# Fitting a helical minibinder to the loops of pyridoxal kinase

How does a bundle of helices grip a surface made largely of loops? This site on a bacterial pyridoxal kinase mixes glycines and prolines with tyrosine rings, exposed backbone and scattered charges. A binder has to cover the nonpolar patches while giving partners to the polar groups it takes away from water.

The target sequence is: MKTVLIISSFVAASQVGANAAAFCLRRLGIEAIVLPTTLMGRHPGWGDPGGGSVEADVLRKMWSAIRQQDIKFDAVLSGYLGQDSHIDLCADIIQEIKRNNKSAFTLIDPVMGDNGALYIPATRAEAIAKTLIPLADMITPNVWELSYLVGQNFSSHKDMIEAARSLAPESLITSAPESHDSHDEIGAIWTNQDSVVQVSHKRFSTVPHGGGDALAATVLGHKLSGLSSITATERAVGSIFAIMKAANAMTSNQSGRRELPLIETQDALINAPHLSSRVINT

The starting binder, 93 residues long, is: SEEELEELEEKYFSKAAKKFEKAYDEDDKDKEDAEEAQMRFAFAMEDGDLSAIKSVIDALQKKYEENGDDEFYKAMKDLAKEYYEKLKELEEE

The predicted pose of the binder on its target:
């Protein structure tokens, strides 16, 4: 059995962050252990979250207890980091895991912004870029985050791919439109130093939060199960598409809010139609 | 249209982020509260949820009053009100 350490937000009543990631990994037969960077009652988009970030001292004590259980970690999945001190903590943990298992895979989702701006302070974004990104085996930025990390606006998919290759051995560029000039479809671009593929599907006008967390975890889960990165990407994007399609058909709760219907669609994590990738010419 | 909505979101998110960046470096600012305000507004805009944006406006008004009529909370509230009215106009079309 493969085991993943998730270093990300915990939001009790929302299928985002560690909740979404852990569910996806466990449904794929992978053990997930959560180091929660936040403890919140609900997603801050719904109002007062009823909590906040977890102090690094608490997280270090939790980590000390976890490693006393003699757990072999096969991967680390990093997501939302709620304080500047979480960055050095995450880096220290990744390096410790890699010392104990040189094959451990590091997936860093550089959660920092979207739609033209940062959600977090610029100093934290700079620290993520300087300290965490260099430790990654794979990063999962959205297009805007990738642009921010390299300080470059993109005029083509070729520019995006070159930027991703400058940052990490593998990248999964998320929420990527089917082309620079056509946004009717959306999906992901996977790249390493030699290869580039794109998986796209029909865009939905509104979707619940947490799709990116679910996508990163599902790709990681397939890779840990022995699938190639290309096949893992095809299957993961197919699963997220099936989940988002079901969410779009569902009635919202009384407040008009929707969560990822992970329980209702859990078979889609395994049995979703395999979306075909295409090679991108650069 | 979705294009009009995306342009509106980008405009107001960029304005809000500039106010947040300036305020975050101020010595007398509660950094966690300022970051929460930025995140709540950003996510409410992304969702296009008029009810969530109205909740953000009310929360910013409260923070404005609690922090000695702080200019950051006033500026963020004014942006959220402007966004609310423009999004409402687009949805009525």
């Amino acid at each position: 059995m493969k085991t993943v350490l998730i270093i990300s937000s915990f939001v009790a009543a929302s299928q985002v962050g560690a909740n979404a990631a852990a569910f996806c990994l466990r449904r794929l037969g992978i053990e997930a252990i959560v180091l929660p960077t936040t403890l919140m009652g609900r997603h801050p988009g719904w109002g007062d979250p009823g909590g906040g970030s977890v102090e690094a001292d608490v997280l270090r004590k939790m980590w000390s207890a976890i490693r006393q259980q003699d757990i072999k970690f096969d991967a680390v999945l990093s997501g939302y980091l709620g304080q500047d001190s979480h960055i050095d903590l995450c880096a220290d943990i990744i390096q410790e895991i890699k010392r104990n298992n040189k094959s451990a895979f590091t997936l860093i989702d550089p959660v920092m912004g979207d739609n033209g701006a940062l959600y977090i302070p610029a100093t934290r974004a700079e620290a993520i870029a300087k300290t965490l990104i260099p430790l990654a085996d794979m990063i999962t930025p959205n297009v805007w985050e990738l642009s921010y990390l390299v300080g470059q606006n993109f005029s083509s998919h070729k520019d995006m791919i070159e930027a991703a290759r400058s940052l990490a051995p593998e990248s999964l560029i998320t929420s990527a439109p089917e082309s620079h000039d056509s946004h009717d479809e959306i999906g992901a671009i996977w790249t390493n130093q030699d290869s580039v593929v794109q998986v796209s599907h029909k865009r939905f006008s509104t979707v619940p939060h947490g799709g990116g967390d679910a996508l990163a975890a599902t790709v990681l889960g397939h890779k840990l199960s022995g699938l190639s990165s290309i096949t893992a990407t095809e299957r993961a994007v197919g699963s997220i598409f099936a989940i988002m399609k079901a969410a779009n058909a569902m009635t919202s709760n009384q407040s008009g809010r929707r969560e990822l219907p992970l329980i209702e669609t859990q078979d889609a994590l395994i049995n979703a139609p395999h979306l075909s990738s295409r090679v991108i010419n650069t | 249209s979705e294009e009009e909505l995306e342009e509106l979101e980008e405009k107001y998110f960029s304005k809000a982020a500039k106010k947040f960046e300036k305020a975050y470096d101020e010595d007398d600012k509660d950094k966690e509260d300022a970051e929460e305000a930025q995140m709540r507004f950003a996510f409410a805009m992304e969702d296009g949820d008029l009810s969530a944006i109205k909740s953000v406006i009310d929360a910013l008004q409260k923070k404005y009053e609690e922090n000695g009529d702080d200019e950051f909370y006033k500026a963020m509230k004014d942006l959220a009100k402007e966004y609310y009215e423009k999004l409402k106009e687009l949805e009525e079309e």

All structures and outcomes here come from computer predictions, not experiments. Each round makes one or two substitutions in the incumbent, the best binder so far, and compares the variant with it.

## Around the target's Tyr119 and Pro44

Round 1 makes p.Ser14Trp/p.Ala42Leu, and predicted binding deteriorates. On helix 1, Ser14 grazes the target's Ala117, and tryptophan merely grazes Gly116 instead. On helix 2, Leu42 rests against the target's Tyr119 just as alanine does. The binder's Ala17 picks up the target's Ala117, but its Phe13 loses Tyr119. The added bulk seems to buy little, though either substitution could be responsible. The starting design stays.

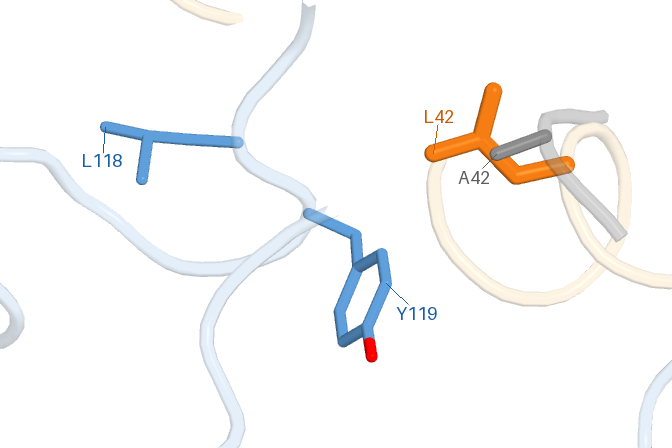
Binder p.Ala42Leu beside target Leu118 and Tyr119, with the old side chain gray, the new one orange and target residues blue. In every panel, a dashed line is a polar contact in that particular model; the text counts only contacts that most of the models share.

In round 2, the p.Arg40Lys/p.Glu46Thr variant is predicted to underperform the incumbent by a wide margin. Both positions are on helix 2, where Arg40 lies against the target's Pro44 and Gly47, and Glu46 hydrogen bonds to its Tyr119 despite the like charge of Asp114 nearby. Threonine may be too short to keep that bond, but the variant cannot be placed reliably, so the cause stays open.

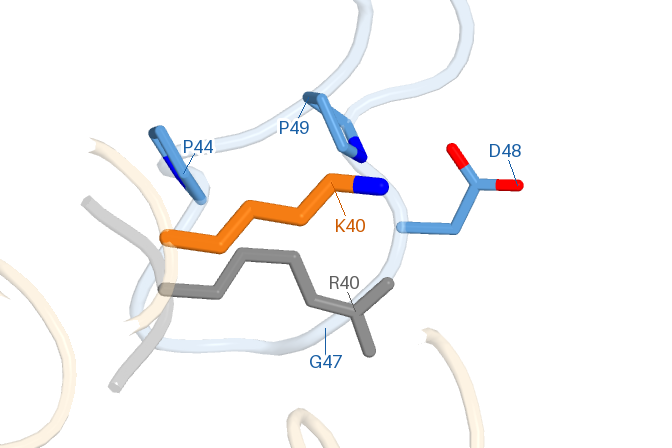
Binder p.Arg40Lys with target Pro44, Gly47, Asp48 and Pro49.

Round 3, p.Tyr24Phe/p.Met39Tyr, is computed to be strongly unfavorable. Tyr24 on helix 1 leans on the target's Pro121, and Met39 on helix 2 meets its Tyr80. One substitution removes a hydroxyl, while the other replaces a flexible chain with a wide, rigid ring. Crowding is plausible, but no dependable complex emerges to show it.

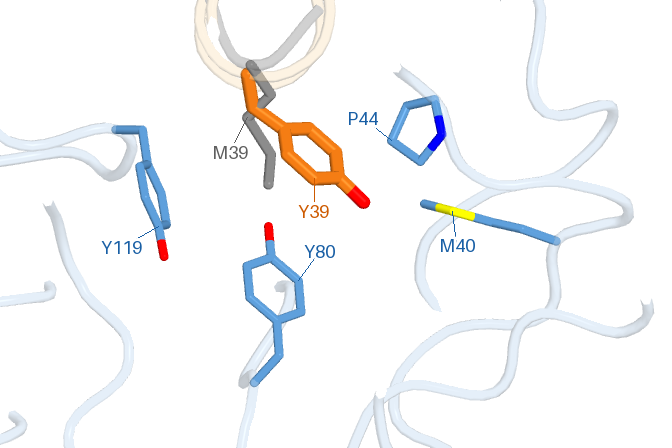
Binder p.Met39Tyr among target Met40, Pro44, Tyr80 and Tyr119.

Given p.Phe43Arg alone in round 4, predicted binding drops steeply. The binder's Phe43, on helix 2, nestles among the target's His43, Pro44, Gly45, Tyr119 and His209. With arginine there, the binder finds no convincing position. This ring-lined site probably suits a nonpolar aromatic face much better than a charged group that is costly to take out of water.

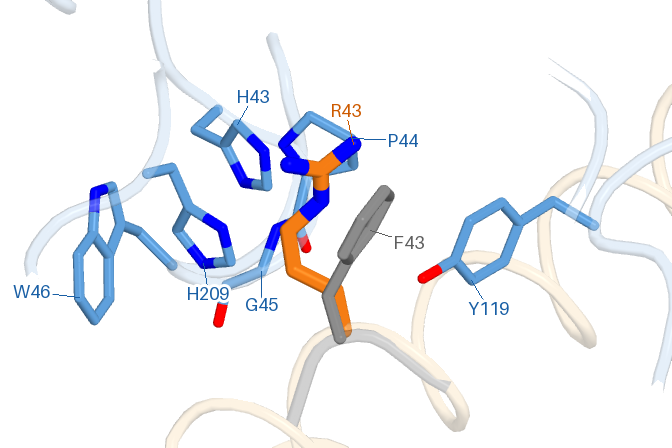
Binder p.Phe43Arg, overlaid on the earlier pose, with target His43, Pro44, Gly45, Trp46, Tyr119 and His209.

Round 5 brings p.Glu9Tyr/p.Arg40Asn, which greatly weakens predicted affinity. Glu9 on helix 1 only brushes the target's Asn115, while Arg40 lies along its Pro44 and Gly47. Asparagine is polar and a poor helix former, which might matter, but the modelled placement is too uncertain to blame it over the tyrosine.

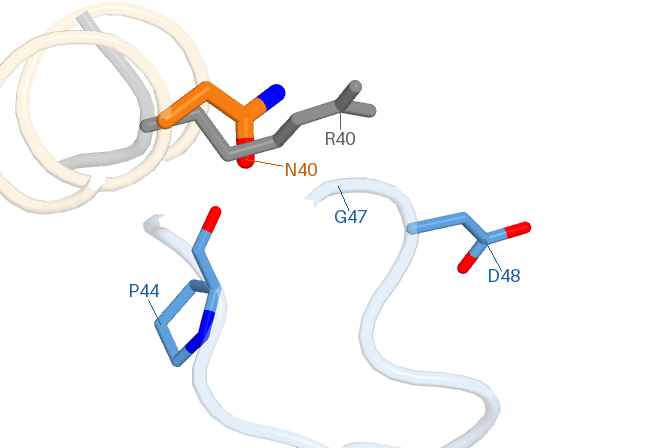
Binder p.Arg40Asn, overlaid on the earlier pose, near target Pro44, Gly47 and Asp48.

After p.Phe13Lys/p.Phe43Asn in round 6, modelled binding deteriorates badly, again without a trustworthy complex. Phe13 on helix 1 covers the target's loop at Asp114, Asn115 and Ala117 through Tyr119, so the variant trades two well-engaged rings for polar side chains. The result fits a need for an aromatic residue at binder position 43, without telling us what Phe13 contributes separately. The starting design is still the incumbent.

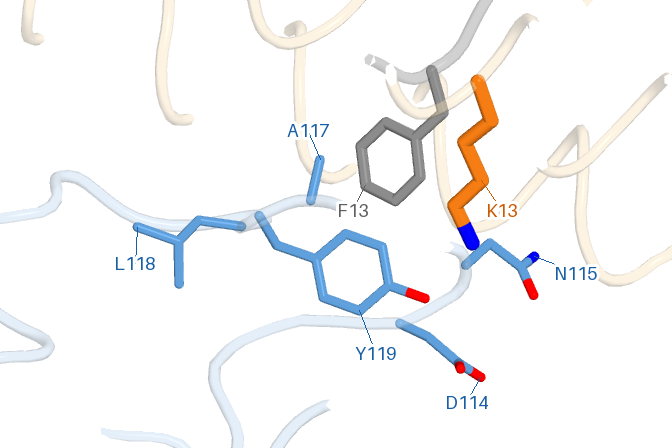
Binder p.Phe13Lys, overlaid on the earlier pose, against target Asp114, Asn115, Ala117, Leu118 and Tyr119.

## Along the target's Asp48 and Pro49

In round 7, the p.Glu36Lys/p.Arg40Ala variant outperforms the incumbent in predicted binding. Glu36 on helix 2 touches the target's Pro49 but puts a negative charge near its Asp48. Lysine keeps the proline contact, removes that repulsion and hydrogen bonds to the backbone of the target's Gly51. Ala40 retains the target's Pro44 and gives up Gly47.

Elsewhere, the binder's Met39 reaches the target's Pro44, Glu32 meets Gly52, and Phe43 gains a backbone hydrogen bond with His209. Better charge matching and a smaller neighbor may together let the helix settle, although their shares cannot be separated. Both substitutions carry forward.

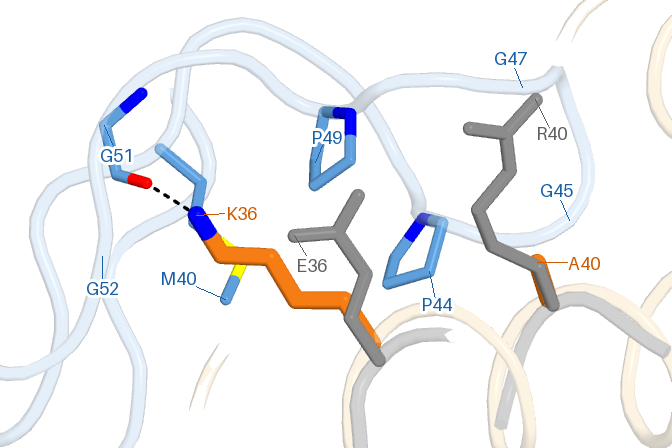
Binder p.Glu36Lys/p.Arg40Ala alongside target Met40, Pro44, Gly45, Gly47, Pro49, Gly51 and Gly52.

Round 8, p.Ala59Phe, is computed to be favorable. On helix 3, alanine reaches only the target's Gly47, whereas phenylalanine extends across Asp48 and Pro49 too. Proline and flat peptide bonds make good surfaces for an aromatic ring, which likely explains the gain. The binder's Ser55 and Glu9 also form hydrogen bonds, to the target's Trp46 backbone and Asn115 respectively, while Phe13 loses Leu118. Phe59 joins the incumbent.

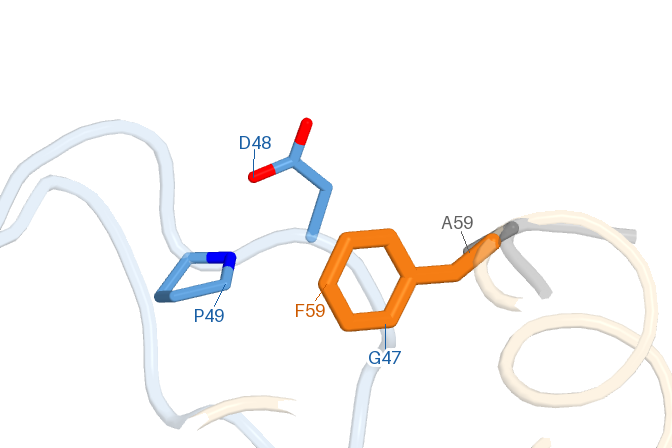
Binder p.Ala59Phe with target Gly47, Asp48 and Pro49.

## The target's Ser53 and Asn115 loops

Round 9 makes p.Glu6Leu/p.Glu32Thr, which sharply weakens predicted affinity. Glu6 on helix 1 only skims the target's His183 and Arg203, but Glu32 on helix 2 touches its Gly52 and hydrogen bonds to both the backbone and side chain of Ser53. Neither replacement holds a consistent contact, and the binder shifts. Its Phe13 loses the target's Asp114, Phe20 loses Ile120, and Glu35 loses a hydrogen bond to Tyr80. Threonine's short reach is a plausible cause, though Leu6 is not cleared.

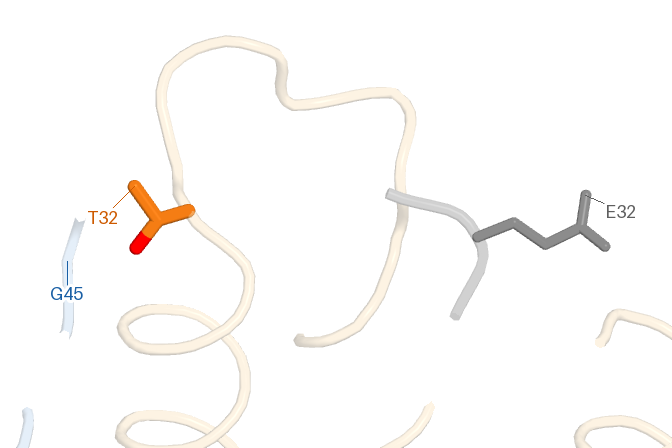
Binder p.Glu32Thr near target Gly45, with the old binder overlaid on the new pose.

Given p.Glu10Phe in round 10, predicted binding stays level. Glu10 on helix 1 contacts the target's Asn115 and Gly116, and phenylalanine keeps only Gly116. The ring apparently finds no extra surface to cover, and the incumbent keeps its glutamate.

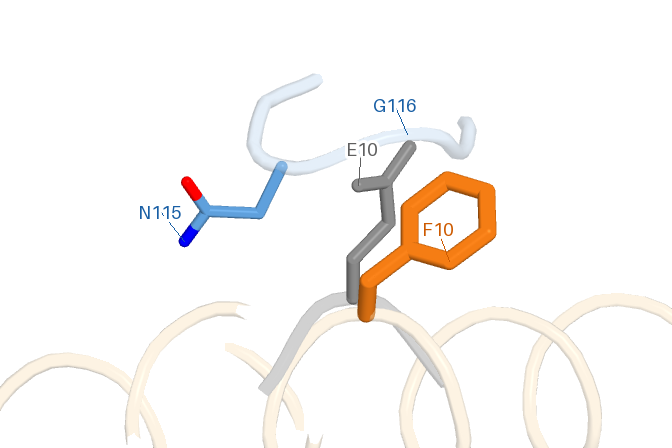
Binder p.Glu10Phe beside target Asn115 and Gly116.

After p.Glu32Phe/p.Ala42His in round 11, modelled binding improves. Phe32 gives up the hydrogen bonds to the target's Ser53 but spreads over Thr38, Met40, Gly52, Ser53, Tyr80 and Gly82. Reach may be what this position needs, since glutamate and phenylalanine both engage the target and threonine does not. His42 keeps the target's Tyr119, adds Ala117 and hydrogen bonds to the Asp114 backbone, something neither alanine nor leucine can do with its side chain.

The binder's Glu21 now meets the target's Ala122, and Glu46 bonds to Asn115. Meanwhile Glu9 loses its bond to Asn115, and Phe13 loses Asp114 and Ala117. Both substitutions look useful, neither is tested alone, and both carry forward.

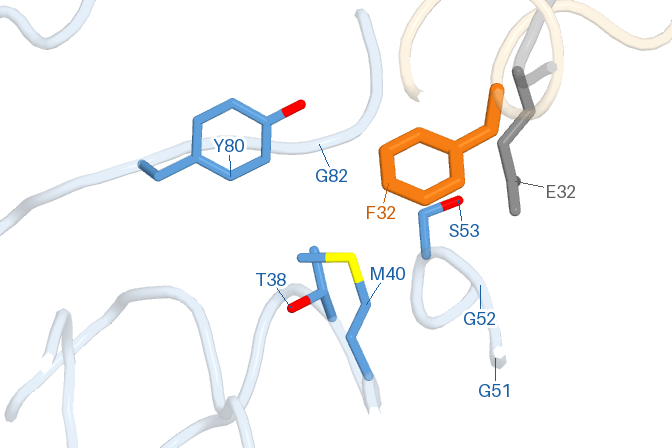
Binder p.Glu32Phe among target Thr38, Met40, Gly51, Gly52, Ser53, Tyr80 and Gly82.

In round 12, the p.Phe13Lys/p.Ala52Gln variant falls far short of the incumbent in predicted binding and has no reliable placement. By now Phe13 touches just the target's Asn115, and Ala52 on helix 3 lightly meets its Gly45 and Arg257. Those modest contacts do not explain so large a loss. Lys13 appears in another poor variant, but again with a companion that could be responsible.

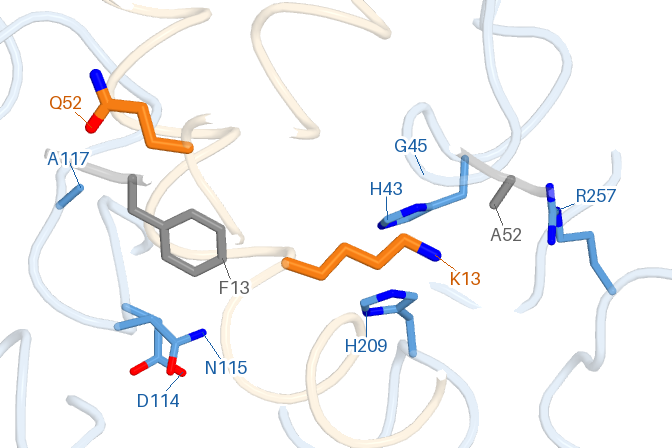
Binder p.Phe13Lys/p.Ala52Gln, overlaid on the earlier pose, with target His43, Gly45, Asp114, Asn115, Ala117, His209 and Arg257.

## Helix 3 and the loop before it

Round 13, p.Phe59Gln, is computed to be unfavorable. In the incumbent, Phe59 covers the target's Asp48 and Pro49. Glutamine stays against Asp48 and hydrogen bonds to its backbone, but leaves Pro49. Covering the proline appears to be worth more than the new bond, so phenylalanine stays.

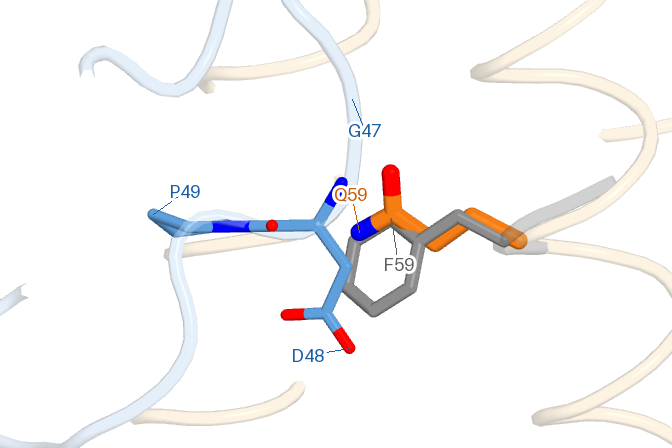
Binder p.Phe59Gln with target Gly47, Asp48 and Pro49.

Given p.Asp49Glu/p.Ile53Leu in round 14, predicted binding holds about level. The binder's loop residue Asp49 grazes the target's Arg257, and glutamate grazes Gly256 instead. On helix 3, neither Ile53 nor Leu53 has a lasting contact with the target. These conservative changes at the margin seem to matter little and are not kept.

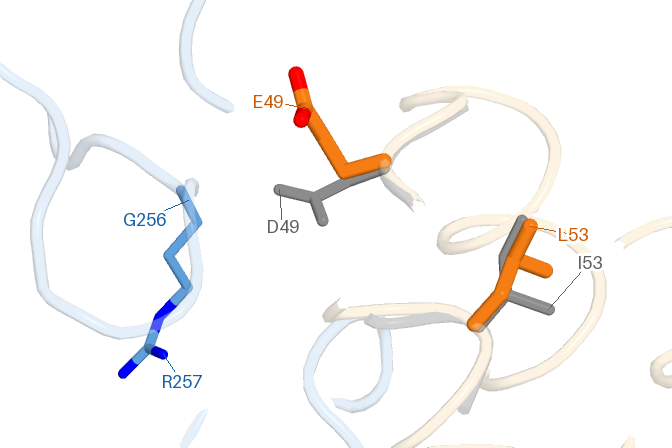
Binder p.Asp49Glu/p.Ile53Leu near target Gly256 and Arg257.

Round 15 makes p.Asp49Asn, which leaves predicted affinity essentially unchanged. Asparagine drops the negative charge and exchanges the glancing contact with the target's Arg257 for a hydrogen bond to its Gly256 backbone. Such a peripheral bond may simply replace one with water. The incumbent retains Asp49.

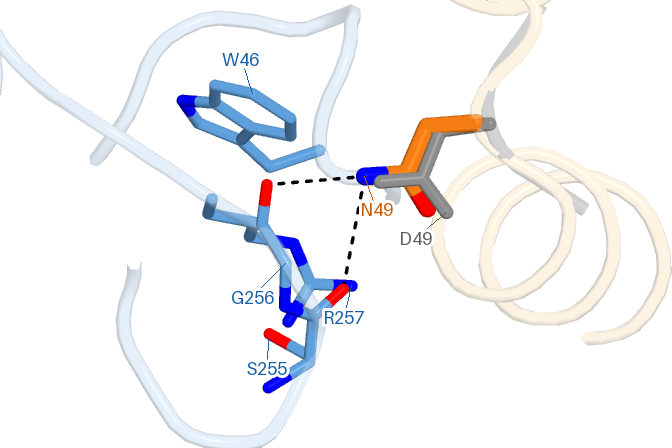
Binder p.Asp49Asn with target Trp46, Ser255, Gly256 and Arg257.

After p.Phe59Tyr in round 16, modelled binding remains comparable. Tyrosine covers the target's Asp48 and Pro49 as phenylalanine does, and also touches Gly47. The binder's Lys36 gains the target's Met40, while Ser55 switches its hydrogen bond from the Trp46 backbone to Arg257. With both rings ahead of alanine and glutamine, the aromatic face seems to be what counts. Phe59 stays.

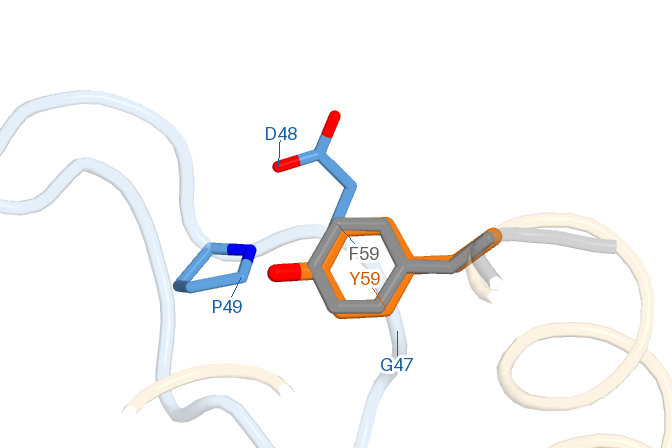
Binder p.Phe59Tyr with target Gly47, Asp48 and Pro49.

## Between the target's Tyr80 and Arg124

In round 17, the p.Glu35Tyr variant is predicted to bind far less well than the incumbent. Glu35 on helix 2 hydrogen bonds to the target's Tyr80, lies against Ile120 and forms a salt bridge with Arg124. Tyrosine sustains none of these contacts. The binder's Tyr24 also loses its hydrogen bond to Arg124, and Phe32 comes away from the target's Tyr80 and Gly82. The carboxylate appears to organize a network that a bulky neutral ring disrupts, and Glu35 stays.

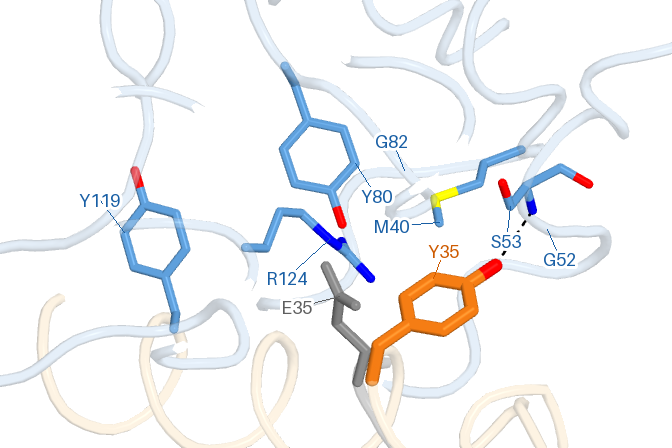
Binder p.Glu35Tyr with target Met40, Gly52, Ser53, Tyr80, Gly82, Tyr119 and Arg124.

## What this target wants

The best design overall comes from round 11 and carries p.Glu32Phe/p.Glu36Lys/p.Arg40Ala/p.Ala42His/p.Ala59Phe. Its interface is modelled with confidence, and its predicted binding is far better than that of the starting design.

Its sequence is: SEEELEELEEKYFSKAAKKFEKAYDEDDKDKFDAEKAQMAFHFAMEDGDLSAIKSVIDFLQKKYEENGDDEFYKAMKDLAKEYYEKLKELEEE

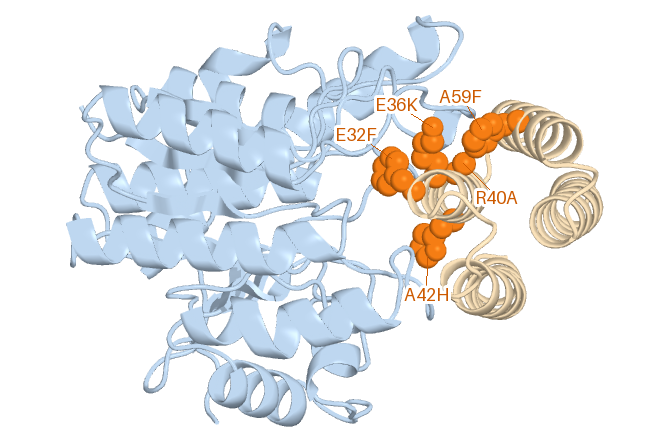
The final complex, with the target pale blue, the binder pale orange and side chains that differ from the start as orange spheres.

The predictions favor an interface carried by helix 2 and supported from both sides. Single substitutions give the clearest evidence: binder position 43 wants its phenylalanine among the target's His43, Tyr119 and His209, position 35 wants glutamate facing Tyr80 and Arg124, and position 59 wants phenylalanine or tyrosine over Asp48 and Pro49.

On the evidence of paired substitutions, the predictions also favor phenylalanine at binder position 32 near the target's Met40 and Tyr80, lysine at 36 near Asp48 and Gly51, a small alanine at 40 against Pro44, and histidine at 42 reaching the Asp114 backbone. The binder's Phe13, Tyr24, Met39 and Glu46 are prudent to keep, though none is tested alone. Positions 10 and 49 tolerate the changes tried.

The things to avoid are polar replacements for the rings at binder positions 43 and 59, a ring in place of Glu35, and probably an acid beside the target's Asp48. Extra bulk or an extra hydrogen bond is not enough in itself. In these predictions, larger side chains pay off where they find surface to cover and leave the polar network around the target's Tyr80 and Arg124 intact.